Fitting an antibody to a mixed polar and nonpolar helix

A helix that displays hydrocarbon and charge side by side poses a chemical problem for any binder. Leucine, alanine and methionine favor being covered, but covering them also strips water from neighboring aspartates and arginines, which then need new polar partners. The site considered here was such a surface, on a putative Se/S carrier protein-like domain-containing protein from Bacillota, and the binder was an antibody Fv. All structures and effects on binding described here were predicted by computation, and none was measured.

Target sequence: MSSILAVFRSRAQTLDYVMRLKSNGINAAAVSTPREANVGCGLSAKIGTYDLARARNVLAYCNRSAFVGFFRVENNCGRTYVYPV

Starting antibody: VH: QVQLVESGGGVVQPGRSLRLSCAASGFTFSDYFMHWVRQAPGKGLEWVAVIFLSPSNRYSVDSVKGRFTISRDNSKNTLFLQMNSLRAEDTAVYYCAKDDFYGGKSSSLDVWGQGTTVTVSS VL: QSVLTQPPSVSAAPGQKVTISCSGSSSLDGIDGFSWYQQLPGTAPKLLIYDNSKRASGIPDRFSGSKSGTSTTLGITGLQTGDEADYYCGTLNLSTLAFVFGGGTKLTVL

Co-folded model of the target and the binder:
């Protein structure tokens, strides 16, 4: 299974973005950032892979001063892989 | 000196409206979530509403949805609570509170105002 | 909505130690950190503890907090008569984005 994380260095910006995504009809949730990401504030916005383009557009209307990036998270054979997208 | 000062409380009849204000100073108001918390006489604390960094991101307890609206004016460092269709059970002291959720800290209400009293009675 | 359960009251003598529990229901998912608040009679609440165990500015080290799963405990040592107050635990529910308080605990110093 794979998903997209939007990673910030600010927990407040993360939650503000999650709620902006939800108000735009995107299924989003606040989740713990996997340690394999090695960045951020421990909280990330999780979205489906098919929503990435819409999520990028929504970010333009948010405070993103602490934004790190979008990352793809894949779980394969009990291992978690995280890479920027 | 971080400070929050509520105003706008009073005695009103059921079905009427009130607007509460909270003047903030001593911090960058637009960087923080802000809350309203109320306390009915002899009762515990009840969270009422939160407004996020973007003023359109706002949430409230179910018992006030559709009646109360939290808002903020970042240019005036002011938080508001518009209370419509007031009921007897809305009688309480209303506090505004600053959420110290900026950066890596978990959510906590680190600064509170003194409260403003709302009494809804016939 | 999540429920935080506190005992309605606790008591102890001056100089003694007391703990106040705050138990989260099993449905309390995605909590941030726990915080604790003191409300002296006739006053606004004051933050004591944030991030489960960190003391707010100006809070003496005889106040302590800890977390175990979805539960948190406030510890107070060296009890003073000025500690008589109501104490509330609180947390942000990350699933609902609602802040939640416990029902409060009245501390009596006998």
């Amino acid at each position: 299974m794979s998903s997209i994380l939007a990673v910030f260095r600010s927990r407040a910006q993360t939650l503000d973005y999650v709620m902006r995504l939800k108000s735009n009809g995107i299924n989003a949730a606040a989740v713990s950032t996997p340690r394999e990401a090695n960045v951020g504030c421990g909280l990330s916005a999780k979205i489906g892979t098919y929503d990435l383009a819409r999520a990028r557009n929504v970010l333009a209307y948010c405070n993103r001063s602490a934004f790190v990036g979008f990352f793809r998270v894949e779980n394969n054979c009990g291992r978690t892989y995280v890479y920027p997208v | 000196q971080v400070q929050l000062v509520e105003s706008g409380g009073g005695v009103v009849q059921p079905g009427r409206s009130l607007r509460l204000s909270c003047a903030a100073s001593g911090f960058t108001f637009s960087d923080y979530f802000m809350h309203w918390v109320r306390q009915a006489p002899g009762k515990g604390l009840e969270w009422v509403a939160v407004i996020f960094l973007s003023p359109s991101n706002r949430y409230s307890v179910d018992s006030v949805k559709g009646r109360f609206t939290i808002s903020r004016d970042n240019s005036k460092n002011t938080l508001f609570l518009q209370m419509n269709s007031l009921r007897a059970e809305d009688t309480a002291v209303y506090y505004c509170a600053k959420d110290d959720f900026y950066g890596g800290k978990s959510s906590s209400l680190d600064v509170w105002g003194q409260g403003t009293t709302v009494t809804v009675s016939s | 909505q999540s429920v935080l359960t506190q005992p309605p009251s606790v008591s102890a003598a001056p100089g003694q130690k007391v703990t106040i529990s705050c138990s989260g229901s099993s449905s309390l998912d995605g909590i941030d950190g726990f915080s604790w608040y003191q409300q002296l009679p006739g006053t606004a609440p004051k933050l004591l503890i944030y991030d489960n165990s960190k003391r707010a500015s100006g809070i003496p080290d005889r106040f302590s907090g800890s977390k175990s799963g979805t539960s948190t405990t406030l510890g107070i040592t060296g009890l003073q008569t000025g500690d008589e107050a109501d104490y509330y635990c609180g947390t942000l529910n990350l699933s609902t984005l609602a802040f939640v308080f416990g029902g409060g605990t009245k501390l009596t110093v006998l």

Residues were numbered sequentially along each chain, without an antibody numbering scheme. Each design was made from the best one so far, called the baseline, and compared with it.

Design 1 carried heavy-chain F33V in CDR-H1, where the phenylalanine had rested against target A12 and L15. It ranked worse than the baseline and was set aside. The valine could not be placed reliably, but its short branched side chain probably could not cover the nonpolar patch that the ring had reached.

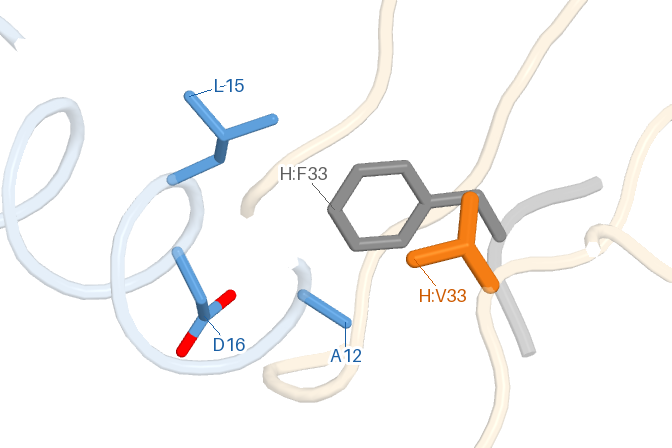
Heavy-chain F33V is shown near target A12, L15 and D16, with the old side chain in gray, the new one in orange and target residues in blue. In every panel, a dashed line is a polar contact in that particular model; the text counts only contacts that most of the models share.

In design 2, light-chain L94P replaced a CDR-L3 leucine that had touched target L43. The result was a worse ranking, with no dependable model of the complex. Proline both shortens the side chain and restricts the backbone, so either lost contact or a changed loop shape could have been responsible.

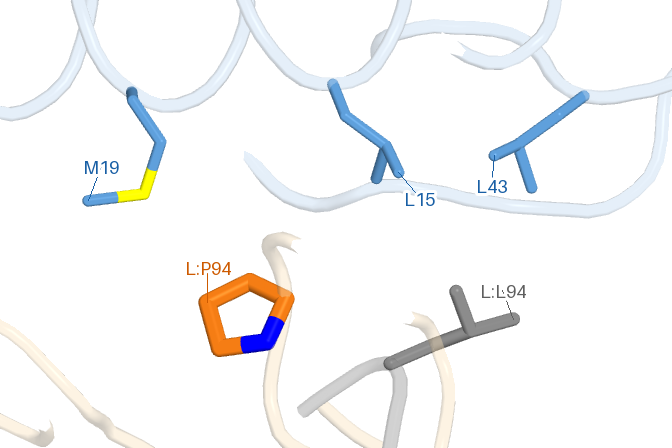
Light-chain L94P is shown with target L15, M19 and L43.

Design 3 introduced heavy-chain G103Q in CDR-H3, where the glycine backbone had formed a hydrogen bond with the backbone of target R11. This design ranked worse, and its binding geometry was uncertain. Glycine can adopt conformations that are costly for other residues, and the loop may have needed that freedom to approach the target.

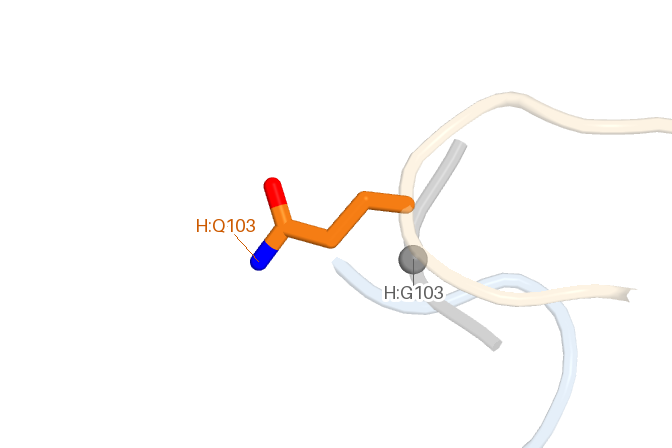
Heavy-chain G103Q is shown with no target residue close enough to be drawn.

Heavy-chain N57K, in design 4, altered a CDR-H2 asparagine that had hydrogen-bonded to the side chain and backbone of target D16 and lain against target M19. The lysine version ranked worse. Its contacts could not be established, so there was no evidence of the salt bridge that a nearby aspartate might suggest. Target R20 also lay close by and may have repelled the added positive charge.

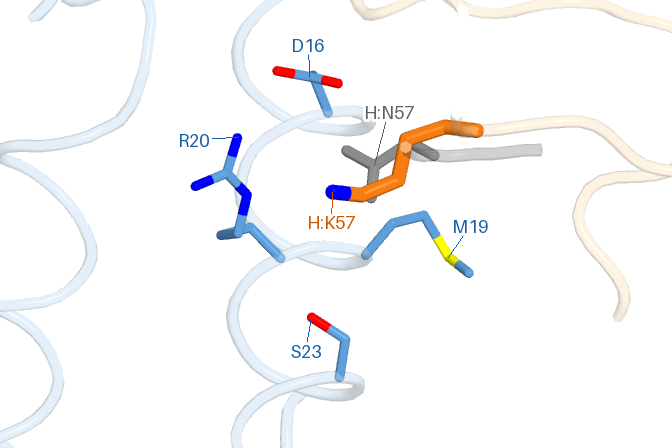
Heavy-chain N57K appears beside target D16, M19, R20 and S23.

Design 5 made the mutation heavy-chain F101W in CDR-H3, where the phenylalanine had nestled against target R11, A12 and L15. It ranked worse than the baseline. No trustworthy arrangement emerged, though a reasonable inference was that the larger indole did not fit the space available at this end of the helix.

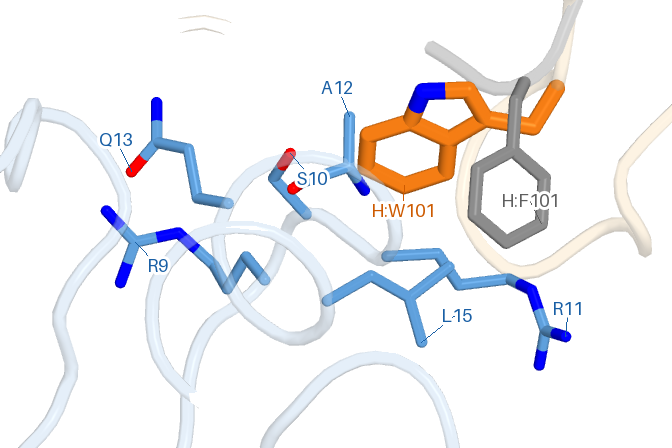
Heavy-chain F101W is shown among target R9, S10, R11, A12, Q13 and L15.

In design 6, light-chain D32M changed the CDR-L1 aspartate that had formed a salt bridge with target R11. A worse ranking followed. The position of the methionine was unresolved, but a neutral thioether cannot balance the charge of an arginine, and loss of that pairing was the likely cost.

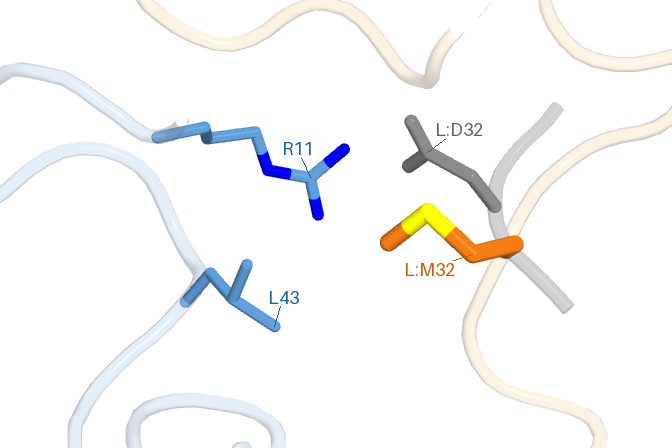
Light-chain D32M is shown with target R11 and L43.

Design 7 carried heavy-chain N57R, again replacing the asparagine that had bonded to target D16 and touched target M19. It ranked worse, leaving the starting antibody as the baseline. The new contacts were uncertain, but the agreement between lysine and arginine suggested that a long, positive side chain was poorly suited to a position near target R20.

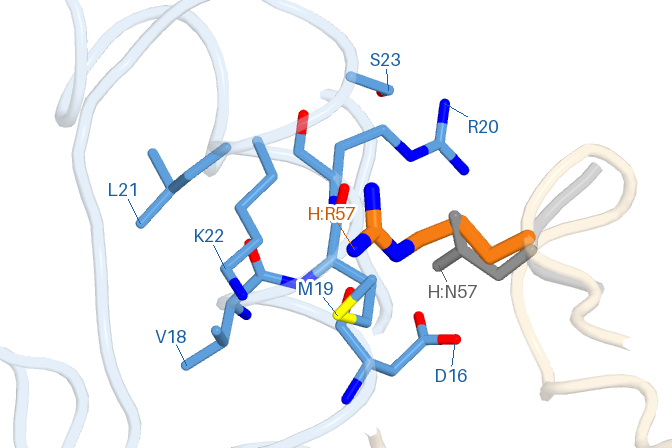
Heavy-chain N57R is laid onto the baseline's pose, near target residues including D16, M19, R20 and S23.

Design 8 introduced heavy-chain F52L in CDR-H2, where the ring had lain across target L15, D16 and M19. It ranked far better and became the baseline. The leucine kept contact with target D16 and M19 but no longer reached L15. Around it, heavy-chain S54 gained a hydrogen bond to target D16, heavy-chain L53 met target N63, and heavy-chain D31 formed a hydrogen bond to that same asparagine, while light-chain L94 lost touch with target L43. The smaller side chain probably let CDR-H2 settle more closely on the helix, so that a residue touching less of the target allowed its neighbors to fit better.

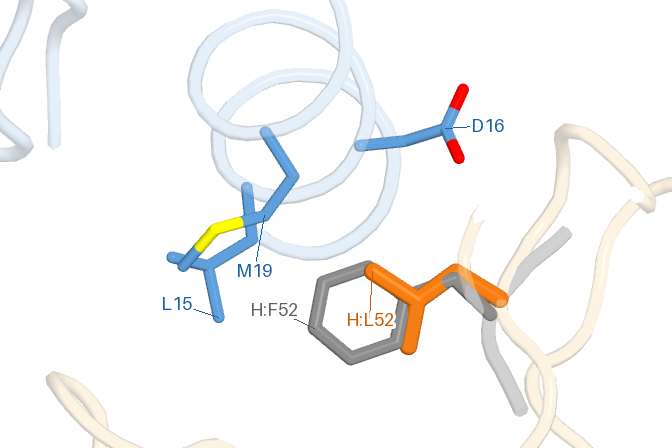
Heavy-chain F52L appears beside target L15, D16 and M19.

In design 9, light-chain L97A shortened a CDR-L3 leucine that now touched target L15 and M19. The ranking was better, and the mutation was carried forward. Alanine still reached target M19, and light-chain S95 gained a backbone hydrogen bond to target K22, although the bond between heavy-chain D31 and target N63 disappeared. Removing bulk may have allowed the light-chain loop to draw nearer to the helix.

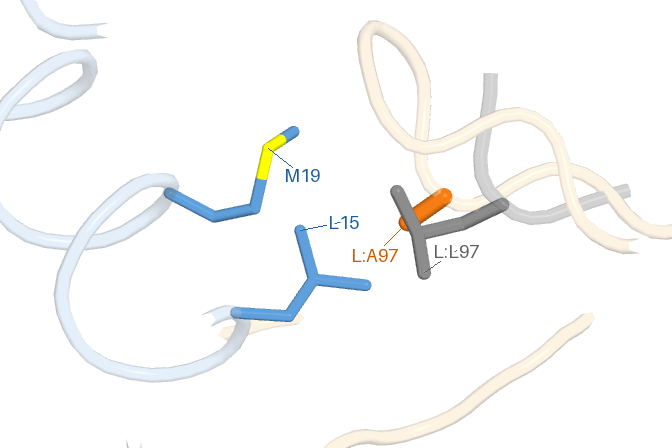
Light-chain L97A is shown with target L15 and M19.

Design 10 combined heavy-chain L52V and L53P. The first leucine had contacted target D16 and M19, while the second had contacted target A12, Q13, D16 and N63 and made a backbone hydrogen bond to D16. The pair ranked far worse and gave no reliable structure. Proline lacks a backbone amide hydrogen and could have disrupted bonding to the aspartate, and valine may have been too short, but their effects could not be separated.

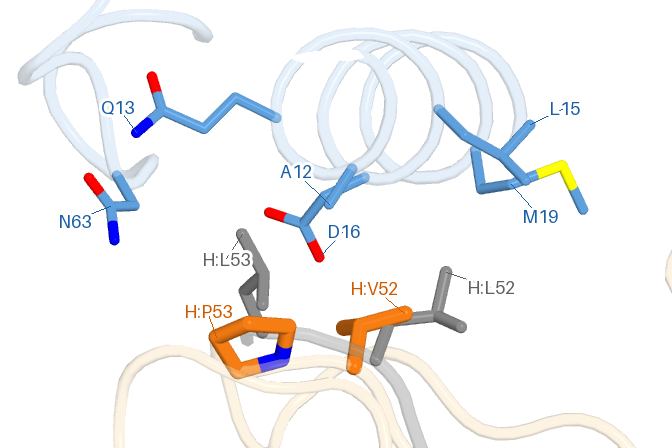
Heavy-chain L52V and L53P are laid onto the baseline's pose with target A12, Q13, L15, D16, M19 and N63.

Design 11 paired heavy-chain S54R with light-chain A97L. The serine had hydrogen-bonded to target D16 and R20, and the alanine had touched target M19. Together the mutations ranked far worse, and neither new side chain could be located with confidence. Restoring the leucine undid an earlier gain, while the arginine probably disturbed the small polar network and brought like charge toward target R20. The share due to each remained unknown.

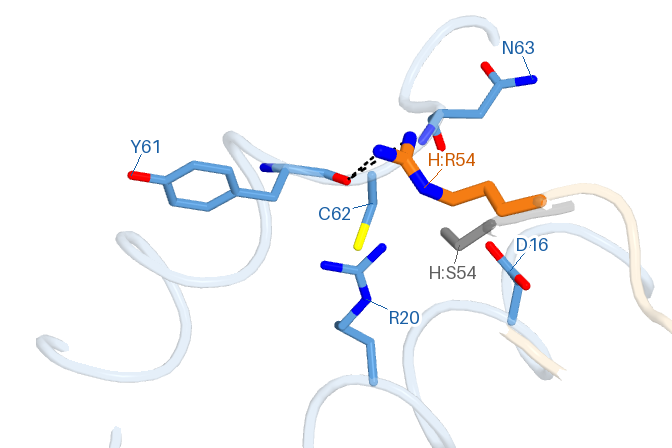
Heavy-chain S54R is shown near target D16, R20, Y61, C62 and N63.

Heavy-chain L53Y, in design 12, replaced the leucine that lay among target A12, Q13, D16 and N63 and bonded through its backbone to D16. This design ranked far worse than the baseline. Without a dependable model the cause could only be inferred, but a rigid phenol ring may have crowded the site and pushed the loop away from the aspartate.

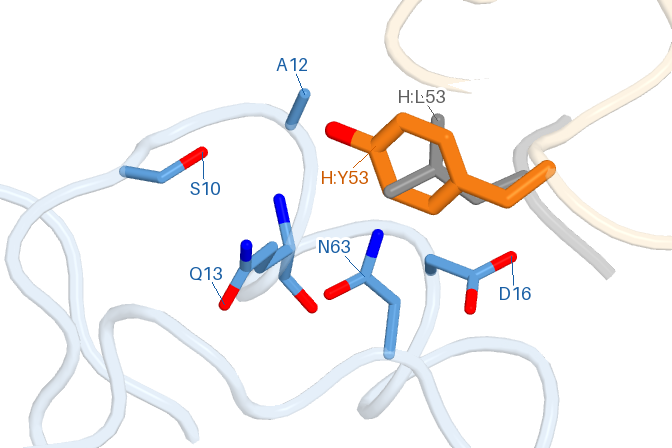
Heavy-chain L53Y is laid onto the baseline's pose with target S10, A12, Q13, D16 and N63.

Design 13 made the mutation heavy-chain L52Y at the leucine touching target D16 and M19. Its ranking was far worse. The tyrosine contacted target L15, D16 and M19, just as the original phenylalanine had, and light-chain L94 also met target L15. The added contacts did not explain the decline. Since both aromatic residues fared much worse than leucine, a ring here probably interfered with the seating of the loop.

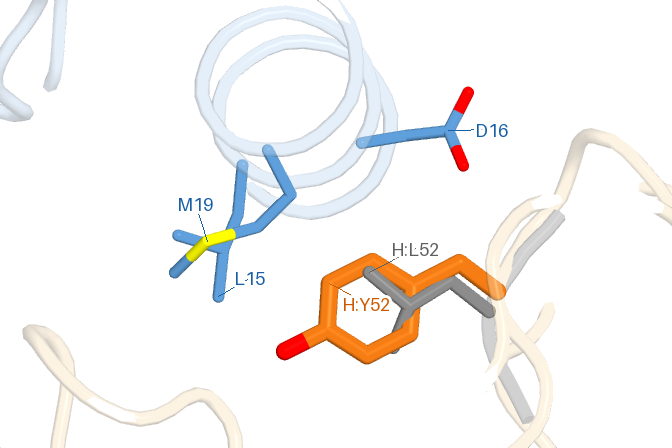
Heavy-chain L52Y appears beside target L15, D16 and M19.

Design 14 combined heavy-chain S56W and N57H. The serine had only grazed target R20, and the asparagine had hydrogen-bonded to target D16. The combination ranked worse. Both new rings leaned against target R20 and the histidine bonded to target S23, but the asparagine's bonds to D16 were gone and light-chain A97 lost contact with target M19. The added bulk may have shifted the antibody, though neither mutation could be blamed alone.

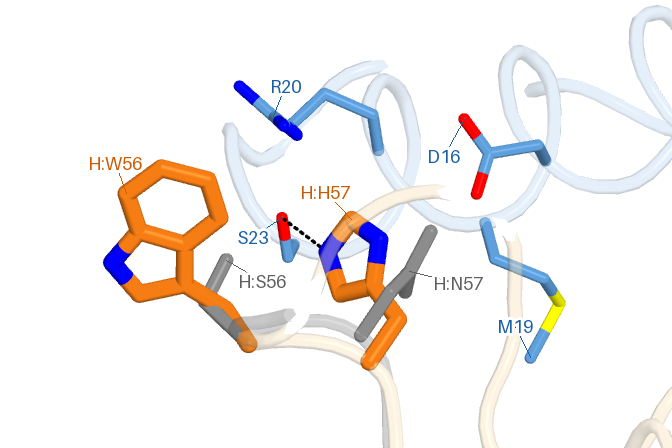
Heavy-chain S56W and N57H are shown with target D16, M19, R20 and S23.

Design 15 combined heavy-chain N57L and G104D. The asparagine had supplied those same bonds to target D16, and the glycine, in CDR-H3, had lightly brushed target R11 and C41. This design ranked better, and both mutations entered the baseline. The leucine lay against target D16, M19 and R20, and the aspartate touched target C41. Nonpolar contact with the methionine and the hydrocarbon portions of its charged neighbors may have repaid the lost hydrogen bonds. The aspartate might also have helped, although it showed no salt bridge, and neither mutation was tested alone.

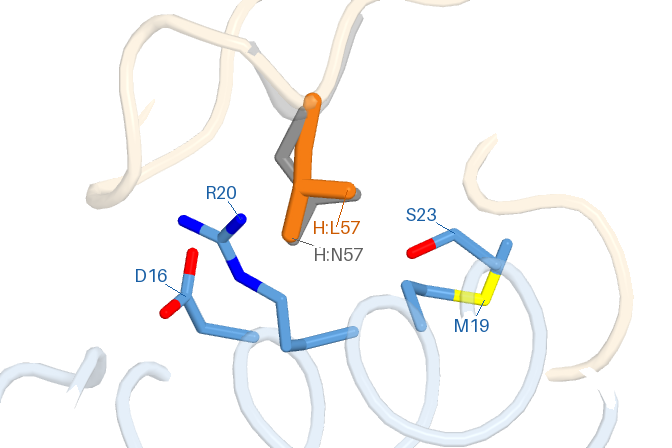
Heavy-chain N57L is shown with target D16, M19, R20 and S23.

In design 16, heavy-chain L53I accompanied heavy-chain F101M. The leucine had touched target A12, Q13, D16 and N63, while the phenylalanine had covered target R11, A12 and L15 and shared a backbone hydrogen bond with A12. The design ranked about the same, so the baseline was retained. Isoleucine preserved the backbone bond to target D16 and lost only the contact with N63. Methionine covered the same residues as the ring, without the bond to target A12. Both positions seemed to tolerate a nonpolar replacement of comparable reach, although opposing effects could have cancelled.

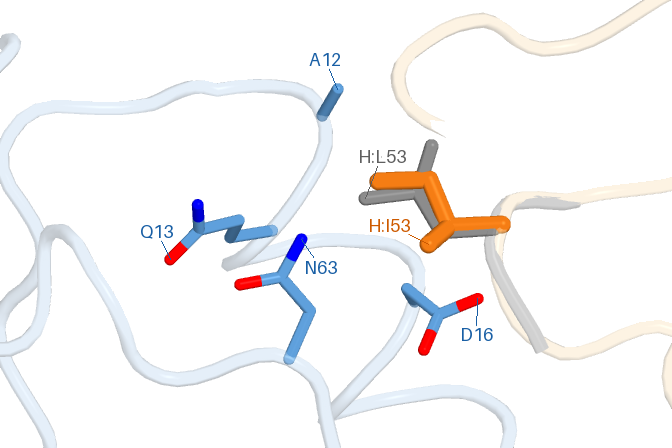
Heavy-chain L53I appears among target A12, Q13, D16 and N63.

Design 17 carried light-chain S95Y in CDR-L3, where the serine had made a backbone hydrogen bond to target K22. The ranking was essentially unchanged, and the mutation was not kept. Tyrosine made the same bond and added no contact, which suggested that this position acted mainly through its backbone.

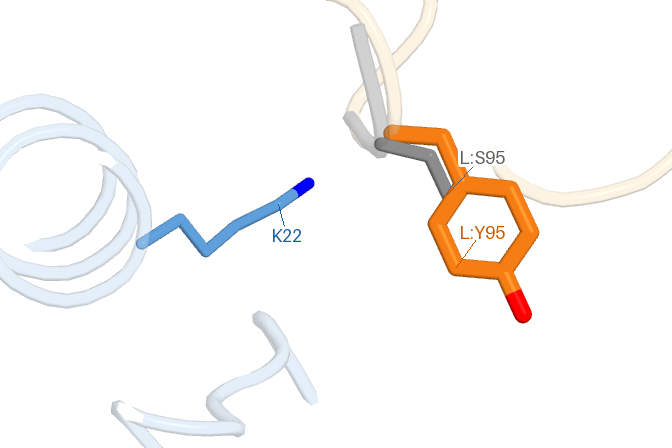
Light-chain S95Y is shown with target K22.

The best design overall was design 15, which carried heavy-chain F52L, N57L and G104D together with light-chain L97A. It ranked far better than the starting antibody, and its interface was predicted with confidence.

Final antibody: VH: QVQLVESGGGVVQPGRSLRLSCAASGFTFSDYFMHWVRQAPGKGLEWVAVILLSPSLRYSVDSVKGRFTISRDNSKNTLFLQMNSLRAEDTAVYYCAKDDFYGDKSSSLDVWGQGTTVTVSS VL: QSVLTQPPSVSAAPGQKVTISCSGSSSLDGIDGFSWYQQLPGTAPKLLIYDNSKRASGIPDRFSGSKSGTSTTLGITGLQTGDEADYYCGTLNLSTAAFVFGGGTKLTVL

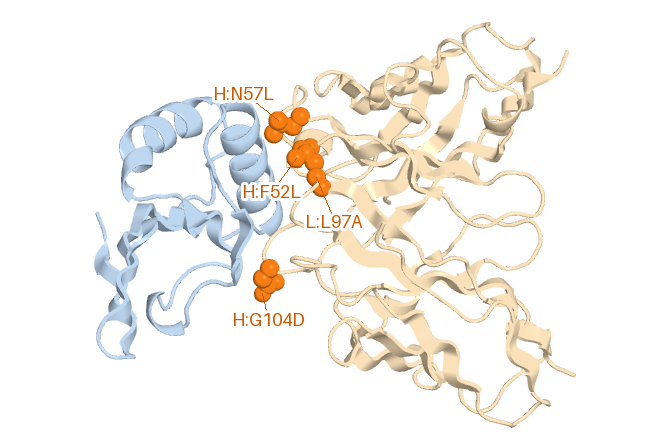
The whole final complex is shown with the target in pale blue, the antibody in pale orange and the side chains that differ from the start as orange spheres.

Taken together, the predictions favored nonpolar cover of carefully limited size along the target helix. Over target A12 and L15, they preferred phenylalanine to valine at heavy-chain 33 and to tryptophan at heavy-chain 101, where methionine appeared acceptable. Around target D16 and M19, they favored aliphatic residues: leucine above all at heavy-chain 52, leucine or isoleucine at heavy-chain 53, and the small alanine at light-chain 97. Leucine at heavy-chain 57 was favored in company with aspartate at heavy-chain 104. Heavy-chain Y59 against target M19 and light-chain L94 against target L43 completed the cover.

The favored model also gave the target's charged residues polar partners. Light-chain D32 paired with target R11, whose backbone bonded to heavy-chain G103. The CDR-H2 backbone and heavy-chain S54 bonded to target D16, heavy-chain S54 and S56 to target R20, and the backbone of light-chain 95 to target K22. The predictions disfavored aromatic rings at heavy-chain 52 and 53, positive charge at heavy-chain 57, glutamine in place of heavy-chain G103, proline at light-chain 94 and loss of the acid at light-chain 32. On the weaker evidence of paired mutations, they also disfavored introducing proline, arginine or further large rings into the stretch of CDR-H2 that lay against the helix.